Side-chain edits in a nanobody designed against a YwqK family antitoxin

The target, a Flavobacteriaceae YwqK family antitoxin: MKLQTIIKILVLVPLFSFAQQSENYLELMNNLVPIDSSKIETSFNNGKPKYIGTTTYYEYMDKEYAFLTGKHIRYYKNGSRTEGVYNSWGTVLTNKYFDKNGTLISDSKTITLDTSAKNLQEFEDSDKHITFVIKSNDYKYSSDLNKWYLYLESEHTNGKKSGTWNYYLPNGELKKEKKQ

The starting nanobody: QVQLQESGGGLVQAGGSLRLSCAASGRTDSINTMGWFRKAPGKEREFVAAIYLPVDVIYYADSVKGRFAFSRDNAKNTVYLQMNSLKPEDTAVYYCVAREPNSSGSYLNFFRVYWGQGTQVTVSS

Predicted structure:
């Protein structure tokens, strides 16, 4: 992958997300050799989009790896969809979930991406070499106030619940705080 | 270690049909995707069709949808691609692909990729 491609991808991602990728992580990933890419566009039988995304292929020590890169959109038959944005090396930076009416009901962003792995084999072999922290927002509808509101702020580290989870009432007041 | 063996390629007239097979062997229990890509000279790899095994969902590229049919035989770890109404534009080397997900959880979206050796499909006008 060319340096210009990396810069373009990083510019398209919010600046705070760019600052979350550690020097160790970036140095490790620069050892991968880009070799090809594929755009995947599929449709349901009625011609409406089903999945749109890009996969980028890399070679390392005679092995080939596929990474989800850029923006990925998955549509469901009921009209809901998910949108993800991935960096050049398959790491999710943002995710959004929309219900069948097009309402944003959940979103998340990566706030930490770091690794202690010294090479790609250690990185691939075990999740104990990776630090990957995601903050998420979940929204609910209040019929009393006739509006959508932030219901839950949560955090996950390497896929497991972490940090402090804040639950809110429709009026915005803190309902519950749960330390994980 | 996963090995993929394709068969069924060849030369066929436009409008004709071919059936490709791909048998997987070795350590196949961690594979979650099997499918087909094709490569013509001077072009990038083109997705053709694949199955996502955990939920048994099949995907087709728009360029082949309605003409190609993907199927599998679970007992034999084999996938098939029935190619009908072939066009000269379908001429390519067809590769079977298998993907093994990374063990580090749902937030790392990269896969170890295994390819077959390829089988030539040539569609004459």

Both chains are numbered sequentially, without antibody numbering. The binder's CDR3 pairs backbone to backbone with the target strand from E64 to L68 and reaches the helix bearing F123 and E124, while CDR2 and the framework meet target residues between D36 and K50. All structures are modelled, and every binding outcome is a prediction drawn from them, not a measurement. Edits always refer to the binder.

1. Y107N/N109L/F110M alters three CDR3 residues. Y107 rests on target F132, N158 and G159, N109 on L68 and Y86, and F110 on F67, F123 and E124. Predicted association is strongly disfavored relative to the starting design, which remains the current lead. The variant cannot be placed reliably on the target, so no contacts explain the loss or single out an edit.

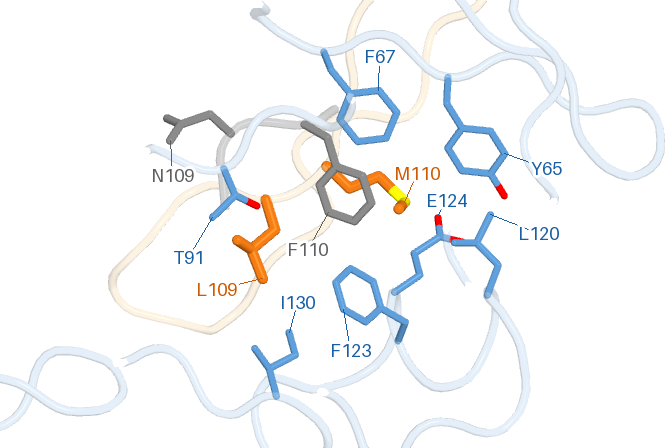
F110M and N109L near target F67, F123 and E124, with old side chains gray, new ones orange and target residues blue. Here and below, any dashes link polar atoms that lie close in one sampled model; the text follows the consensus of the predictions, so the two can differ.

2. R99L/G105N/R112L also edits CDR3. R99 hydrogen-bonds to target Y57, G105 has no stable contact, and R112 lies against K63 and Y65. The edits yield a tighter predicted binder, which becomes the current lead. L99 makes no lasting contact, N105 grazes D127, and L112 keeps the arginine's partners. Removing positive charge beside target K63 may help, though that edit is not isolated.

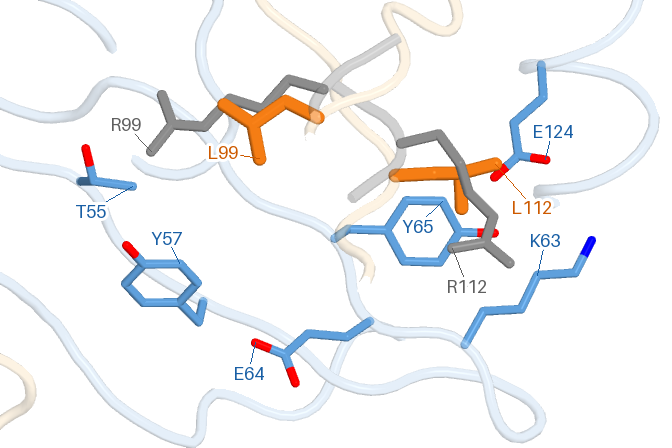
R112L and R99L with target Y57, K63 and Y65.

3. Y59W/F111Y changes CDR2's Y59, which leans on target K50, and CDR3's F111, whose backbone pairs with A66. Predicted affinity declines, and the current lead stands. Y111 preserves the pairing, but W59 only brushes K50, suggesting that the larger ring fits this surface less well.

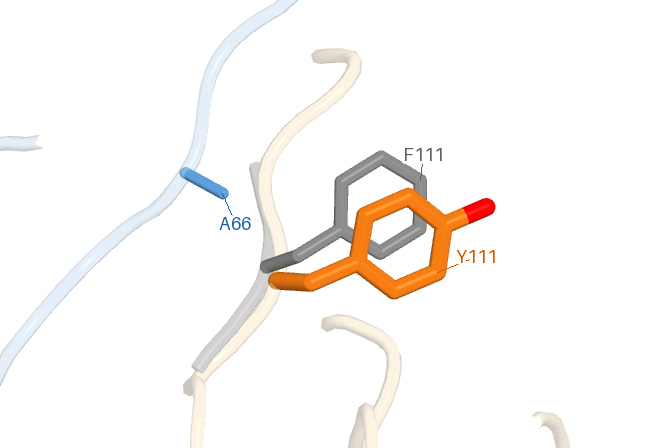
F111Y beside target A66.

4. N102L replaces a CDR3 asparagine that touches target E124. Predicted association is favored over the current lead, and the edit is carried forward. L102 contacts Y65 as well as E124, and its backbone hydrogen-bonds to S126. Binder S104 gains a backbone bond to D127, although R45 loses contacts with D36 and S38. A nonpolar side chain against the Y65 ring plausibly seats the loop better.

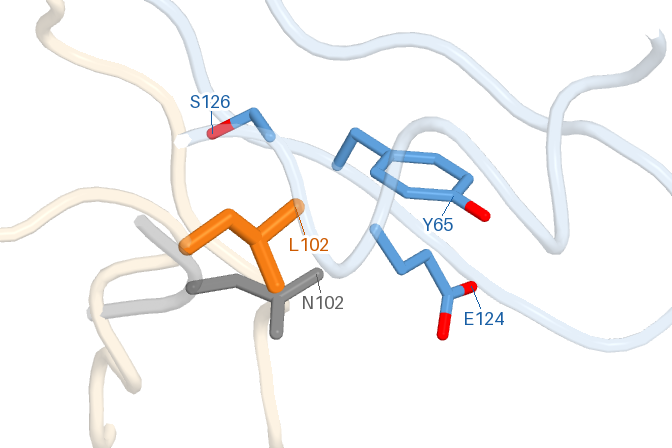
N102L with target Y65, E124 and S126.

5. Y59S/F110Y edits Y59, which lies over target T42 and K50, and F110, in a pocket lined by F67, W89, G90, F123, S126 and I130. The pair yields a looser predicted binder and is dropped. Y110 adds a hydrogen bond to T91, but S59 no longer reaches K50, and binder I58 loses its backbone bond to that lysine. Either the lost ring or a hydroxyl in a largely nonpolar pocket could be responsible.

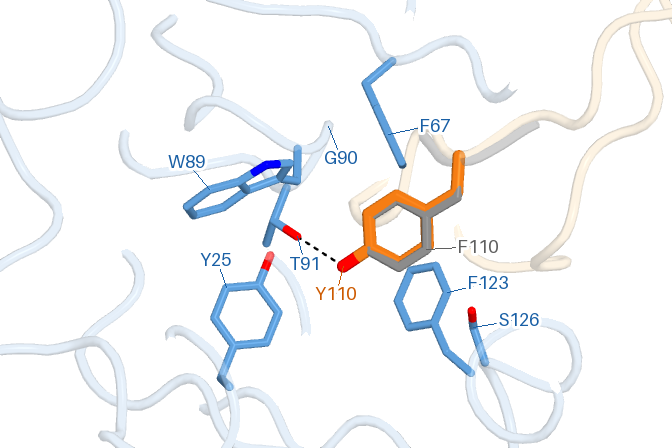
F110Y among target F67, W89, T91 and F123.

6. I58Q/S103R/N105Y spans CDR2 and CDR3. The I58 backbone bonds to target K50, S103 hydrogen-bonds to D127, and N105 rests on F132. Predicted affinity declines, leaving the current lead in place. Q58 and Y105 only skim K50 and D127 respectively, and R103 finds no stable partner despite the acidic residues nearby. Binder L102 and S104 also lose backbone bonds to the target helix, suggesting that the bulkier residues unsettle this stretch.

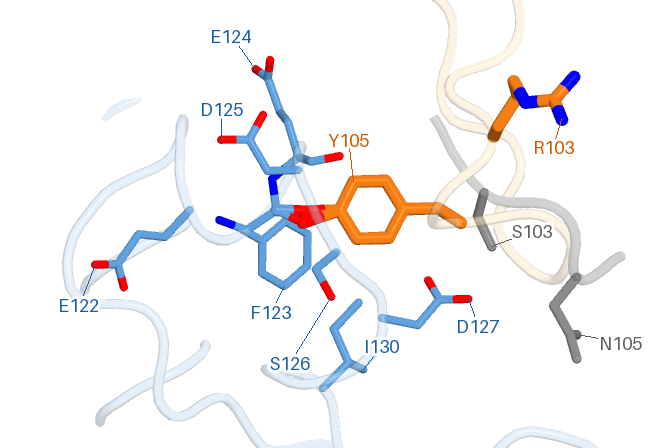
S103R and N105Y near target E124, S126 and D127.

7. N109Q/F110I changes N109, which contacts target L68 and Y86 and bonds to G90, and the pocket residue F110. Predicted association is favored, and this variant becomes the current lead. Q109 pairs through its backbone with both L68 and G90, while I110 retains only F67, G90 and F123. The added backbone bond may matter more than the lost contacts, but the edits cannot be separated.

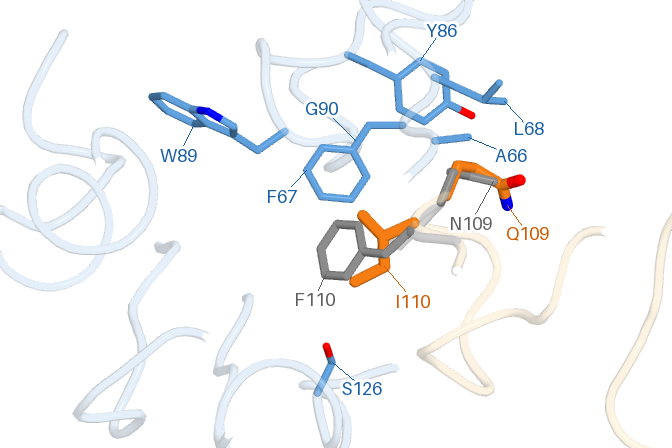
F110I and N109Q with target F67, L68, Y86 and G90.

8. V57D/Q109G edits CDR2's V57, which has no stable contact, and Q109, whose side chain meets target L68 and Y86. The edits yield a tighter predicted binder, and both are kept. D57 forms a salt bridge with K50, while G109 holds the backbone bonds to L68 and G90 without a side chain. The charge pair is a likely contributor, and glycine may also ease the loop's conformation.

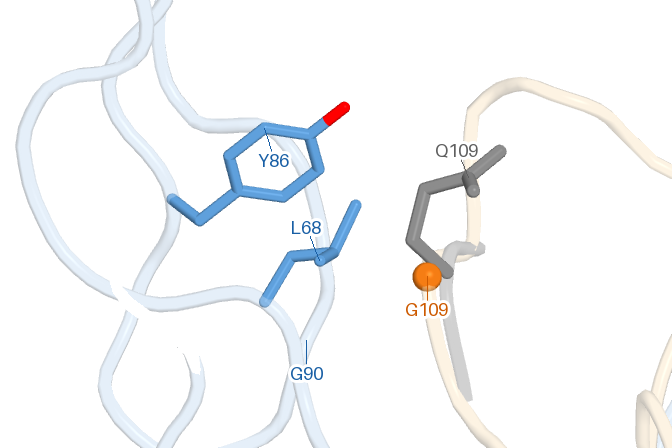
Q109G beside target L68, Y86 and G90.

9. S104H/G109L replaces S104, which bonds to target D127 through both backbone and side chain, and the backbone-paired G109. Predicted affinity declines, and neither edit is kept. H104 maintains the D127 bonds, and L109 adds contact with L68 and Y86, while binder L102's backbone bonding to S126 changes. These contacts do not readily explain the decline.

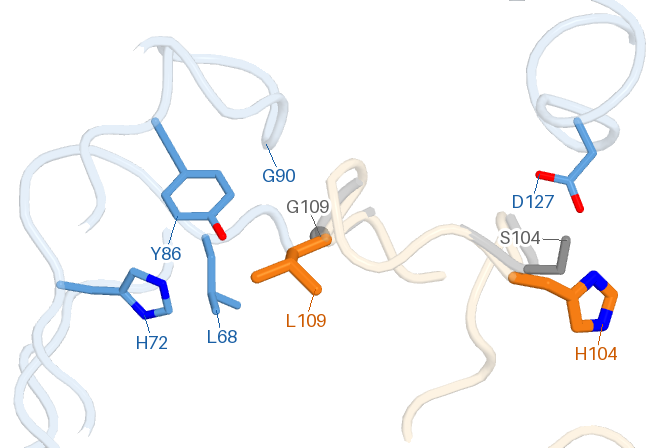
G109L and S104H with target L68, Y86, G90 and D127.

10. S103N/G109N changes S103, hydrogen-bonded to target D127, and G109, paired with L68 and G90. Predicted association is disfavored relative to the current lead, which stands. N109 regains L68 and Y86 side-chain contact, but N103 scarcely reaches D127, and binder L102 and S104 lose bonds to S126 and D127. As in variant 6, replacing S103 accompanies a weakened hydrogen-bond network, suggesting that the small serine supports it.

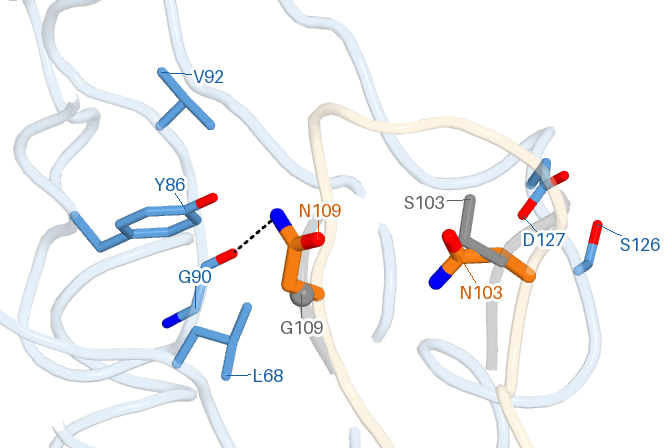
G109N and S103N with target L68, Y86, S126 and D127.

11. L112M replaces the leucine lying against target K63 and Y65. It yields a binder predicted to match the current lead and is not retained. M112 keeps both contacts and extends to E124, but this extra reach apparently adds little.

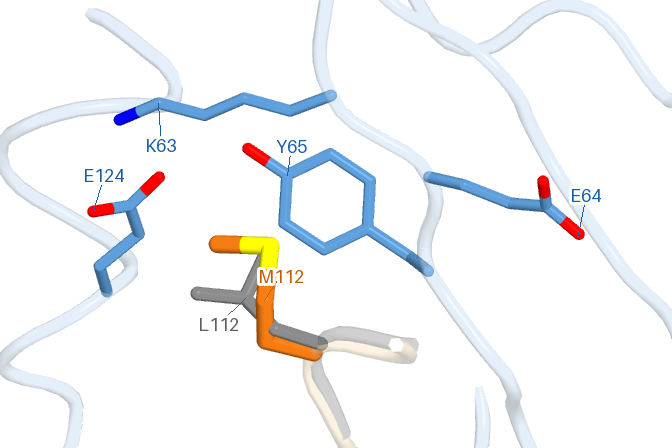
L112M with target K63, Y65 and E124.

12. N105M changes a residue that rests on target F132 and hydrogen-bonds to the N158 backbone. Predicted affinity holds steady, and the current lead is unchanged. M105 lies against D127 and N158 instead, and binder L108 loses touch with F132. The new contacts may simply offset the old.

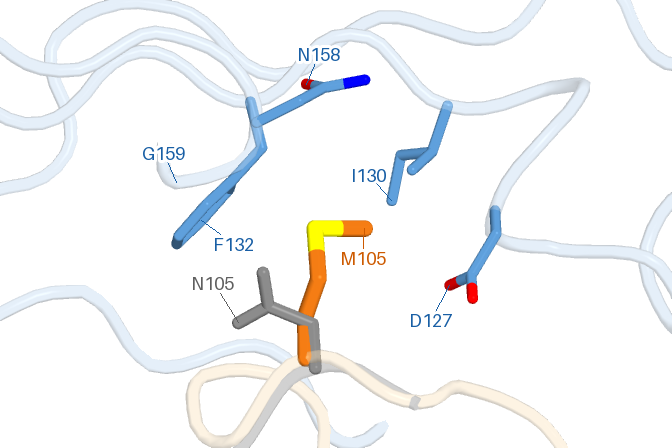
N105M near target D127, F132 and N158.

13. I58R/I110M edits I58, backbone-bonded to target K50, and I110, which contacts F67, G90 and F123. Predicted association is on par with the current lead, which stays. Both residues keep their partners, consistent with a bond that arginine's backbone can also supply and a pocket that accepts either nonpolar chain.

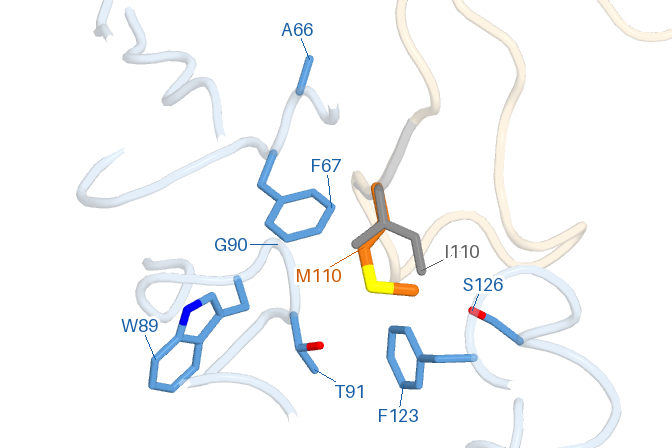
I110M among target F67, G90 and F123.

14. Y107N/L112G changes Y107, which pairs with the target V92 backbone and contacts V92, F132 and I134, and L112, which meets K63 and Y65. The edits yield an equivalent predicted binder and are not carried forward. N107 preserves the tyrosine's contacts, whereas G112 merely grazes E64. Neither large side chain seems essential here, so variant 2 may have owed more to removing R112 than to adding leucine.

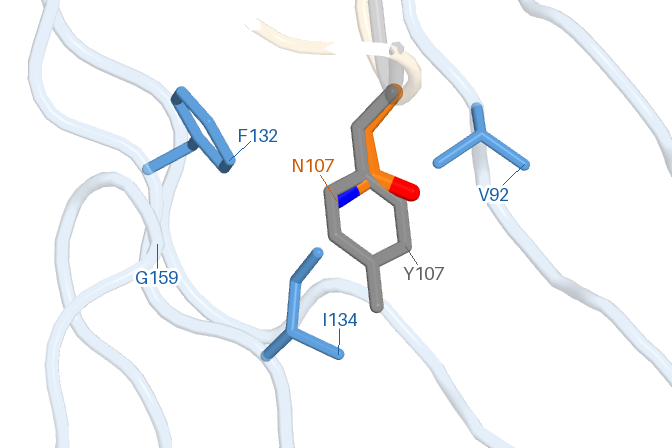
Y107N with target V92, F132 and I134.

15. L102M replaces the leucine that contacts target Y65 and E124 and pairs with the S126 backbone. Predicted affinity holds steady, so the current lead remains. M102 keeps these interactions and adds F123, suggesting that nonpolar character matters more here than exact shape.

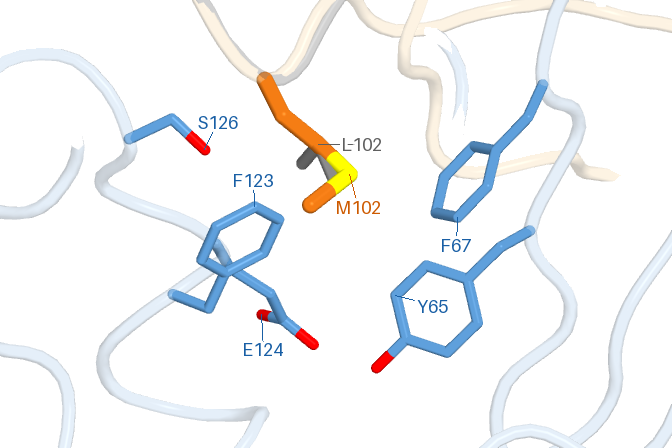
L102M with target Y65, F123, E124 and S126.

16. S104Y/L108Q edits S104, bonded to target D127, and L108, which sits against T91, I130 and F132. Predicted association is on par with the current lead, and the edits are not adopted. Y104 keeps only the backbone bond, while Q108 gives up F132 but hydrogen-bonds to T91 and S126. Binder N105 also gains a bond to D127, so the new polar contacts may balance the losses.

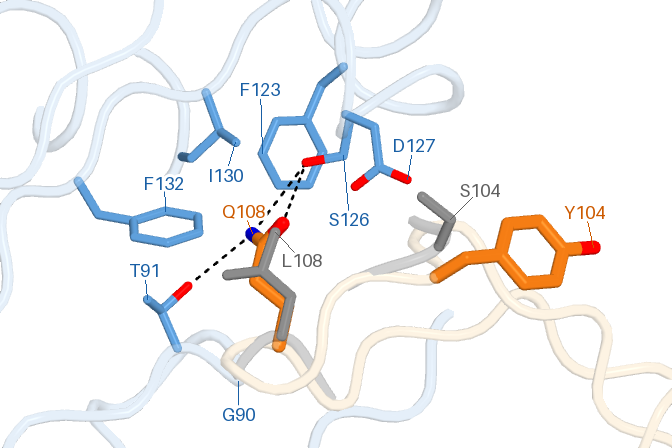
L108Q and S104Y near target T91, S126, D127 and F132.

The best design overall is variant 8, which carries V57D/R99L/N102L/G105N/N109G/F110I/R112L. Its interface is modelled with confidence, and it is predicted to bind far better than the starting nanobody.

Its sequence: QVQLQESGGGLVQAGGSLRLSCAASGRTDSINTMGWFRKAPGKEREFVAAIYLPVDDIYYADSVKGRFAFSRDNAKNTVYLQMNSLKPEDTAVYYCVALEPLSSNSYLGIFLVYWGQGTQVTVSS

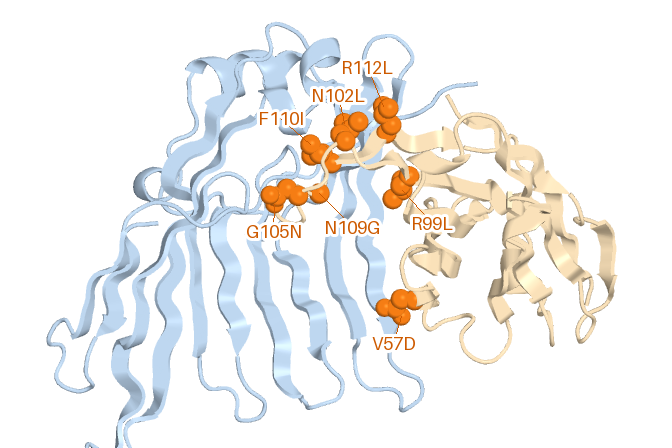
The final complex, with the target pale blue, the binder pale orange and side chains that differ from the start as orange spheres.

The predictions favor a CDR3 that grips this target through its backbone, with binder positions 102, 107, 109, 111 and 113 pairing with target S126, V92, L68 and G90, A66, and E64, respectively. On that frame they favor leucine or methionine at 102 against target Y65, the only gain traced to a single edit, and isoleucine or methionine at 110 against F67 and F123. Less certainly, because these positions changed alongside others, they favor serine at 103 for target D127, glycine at 109, an uncharged residue at 112, and aspartate at 57 with tyrosine at 59 around target K50. Binder positions 104, 105, 107 and 108 appear more permissive.

The predictions argue against larger residues at 103, tryptophan or serine at 59, leucine at 109 and possibly tyrosine at 110, although each was tried only with other edits. Added side-chain contact alone often brings no predicted gain, and it appears a poor trade when the loop's hydrogen bonds to target S126 and D127 are lost.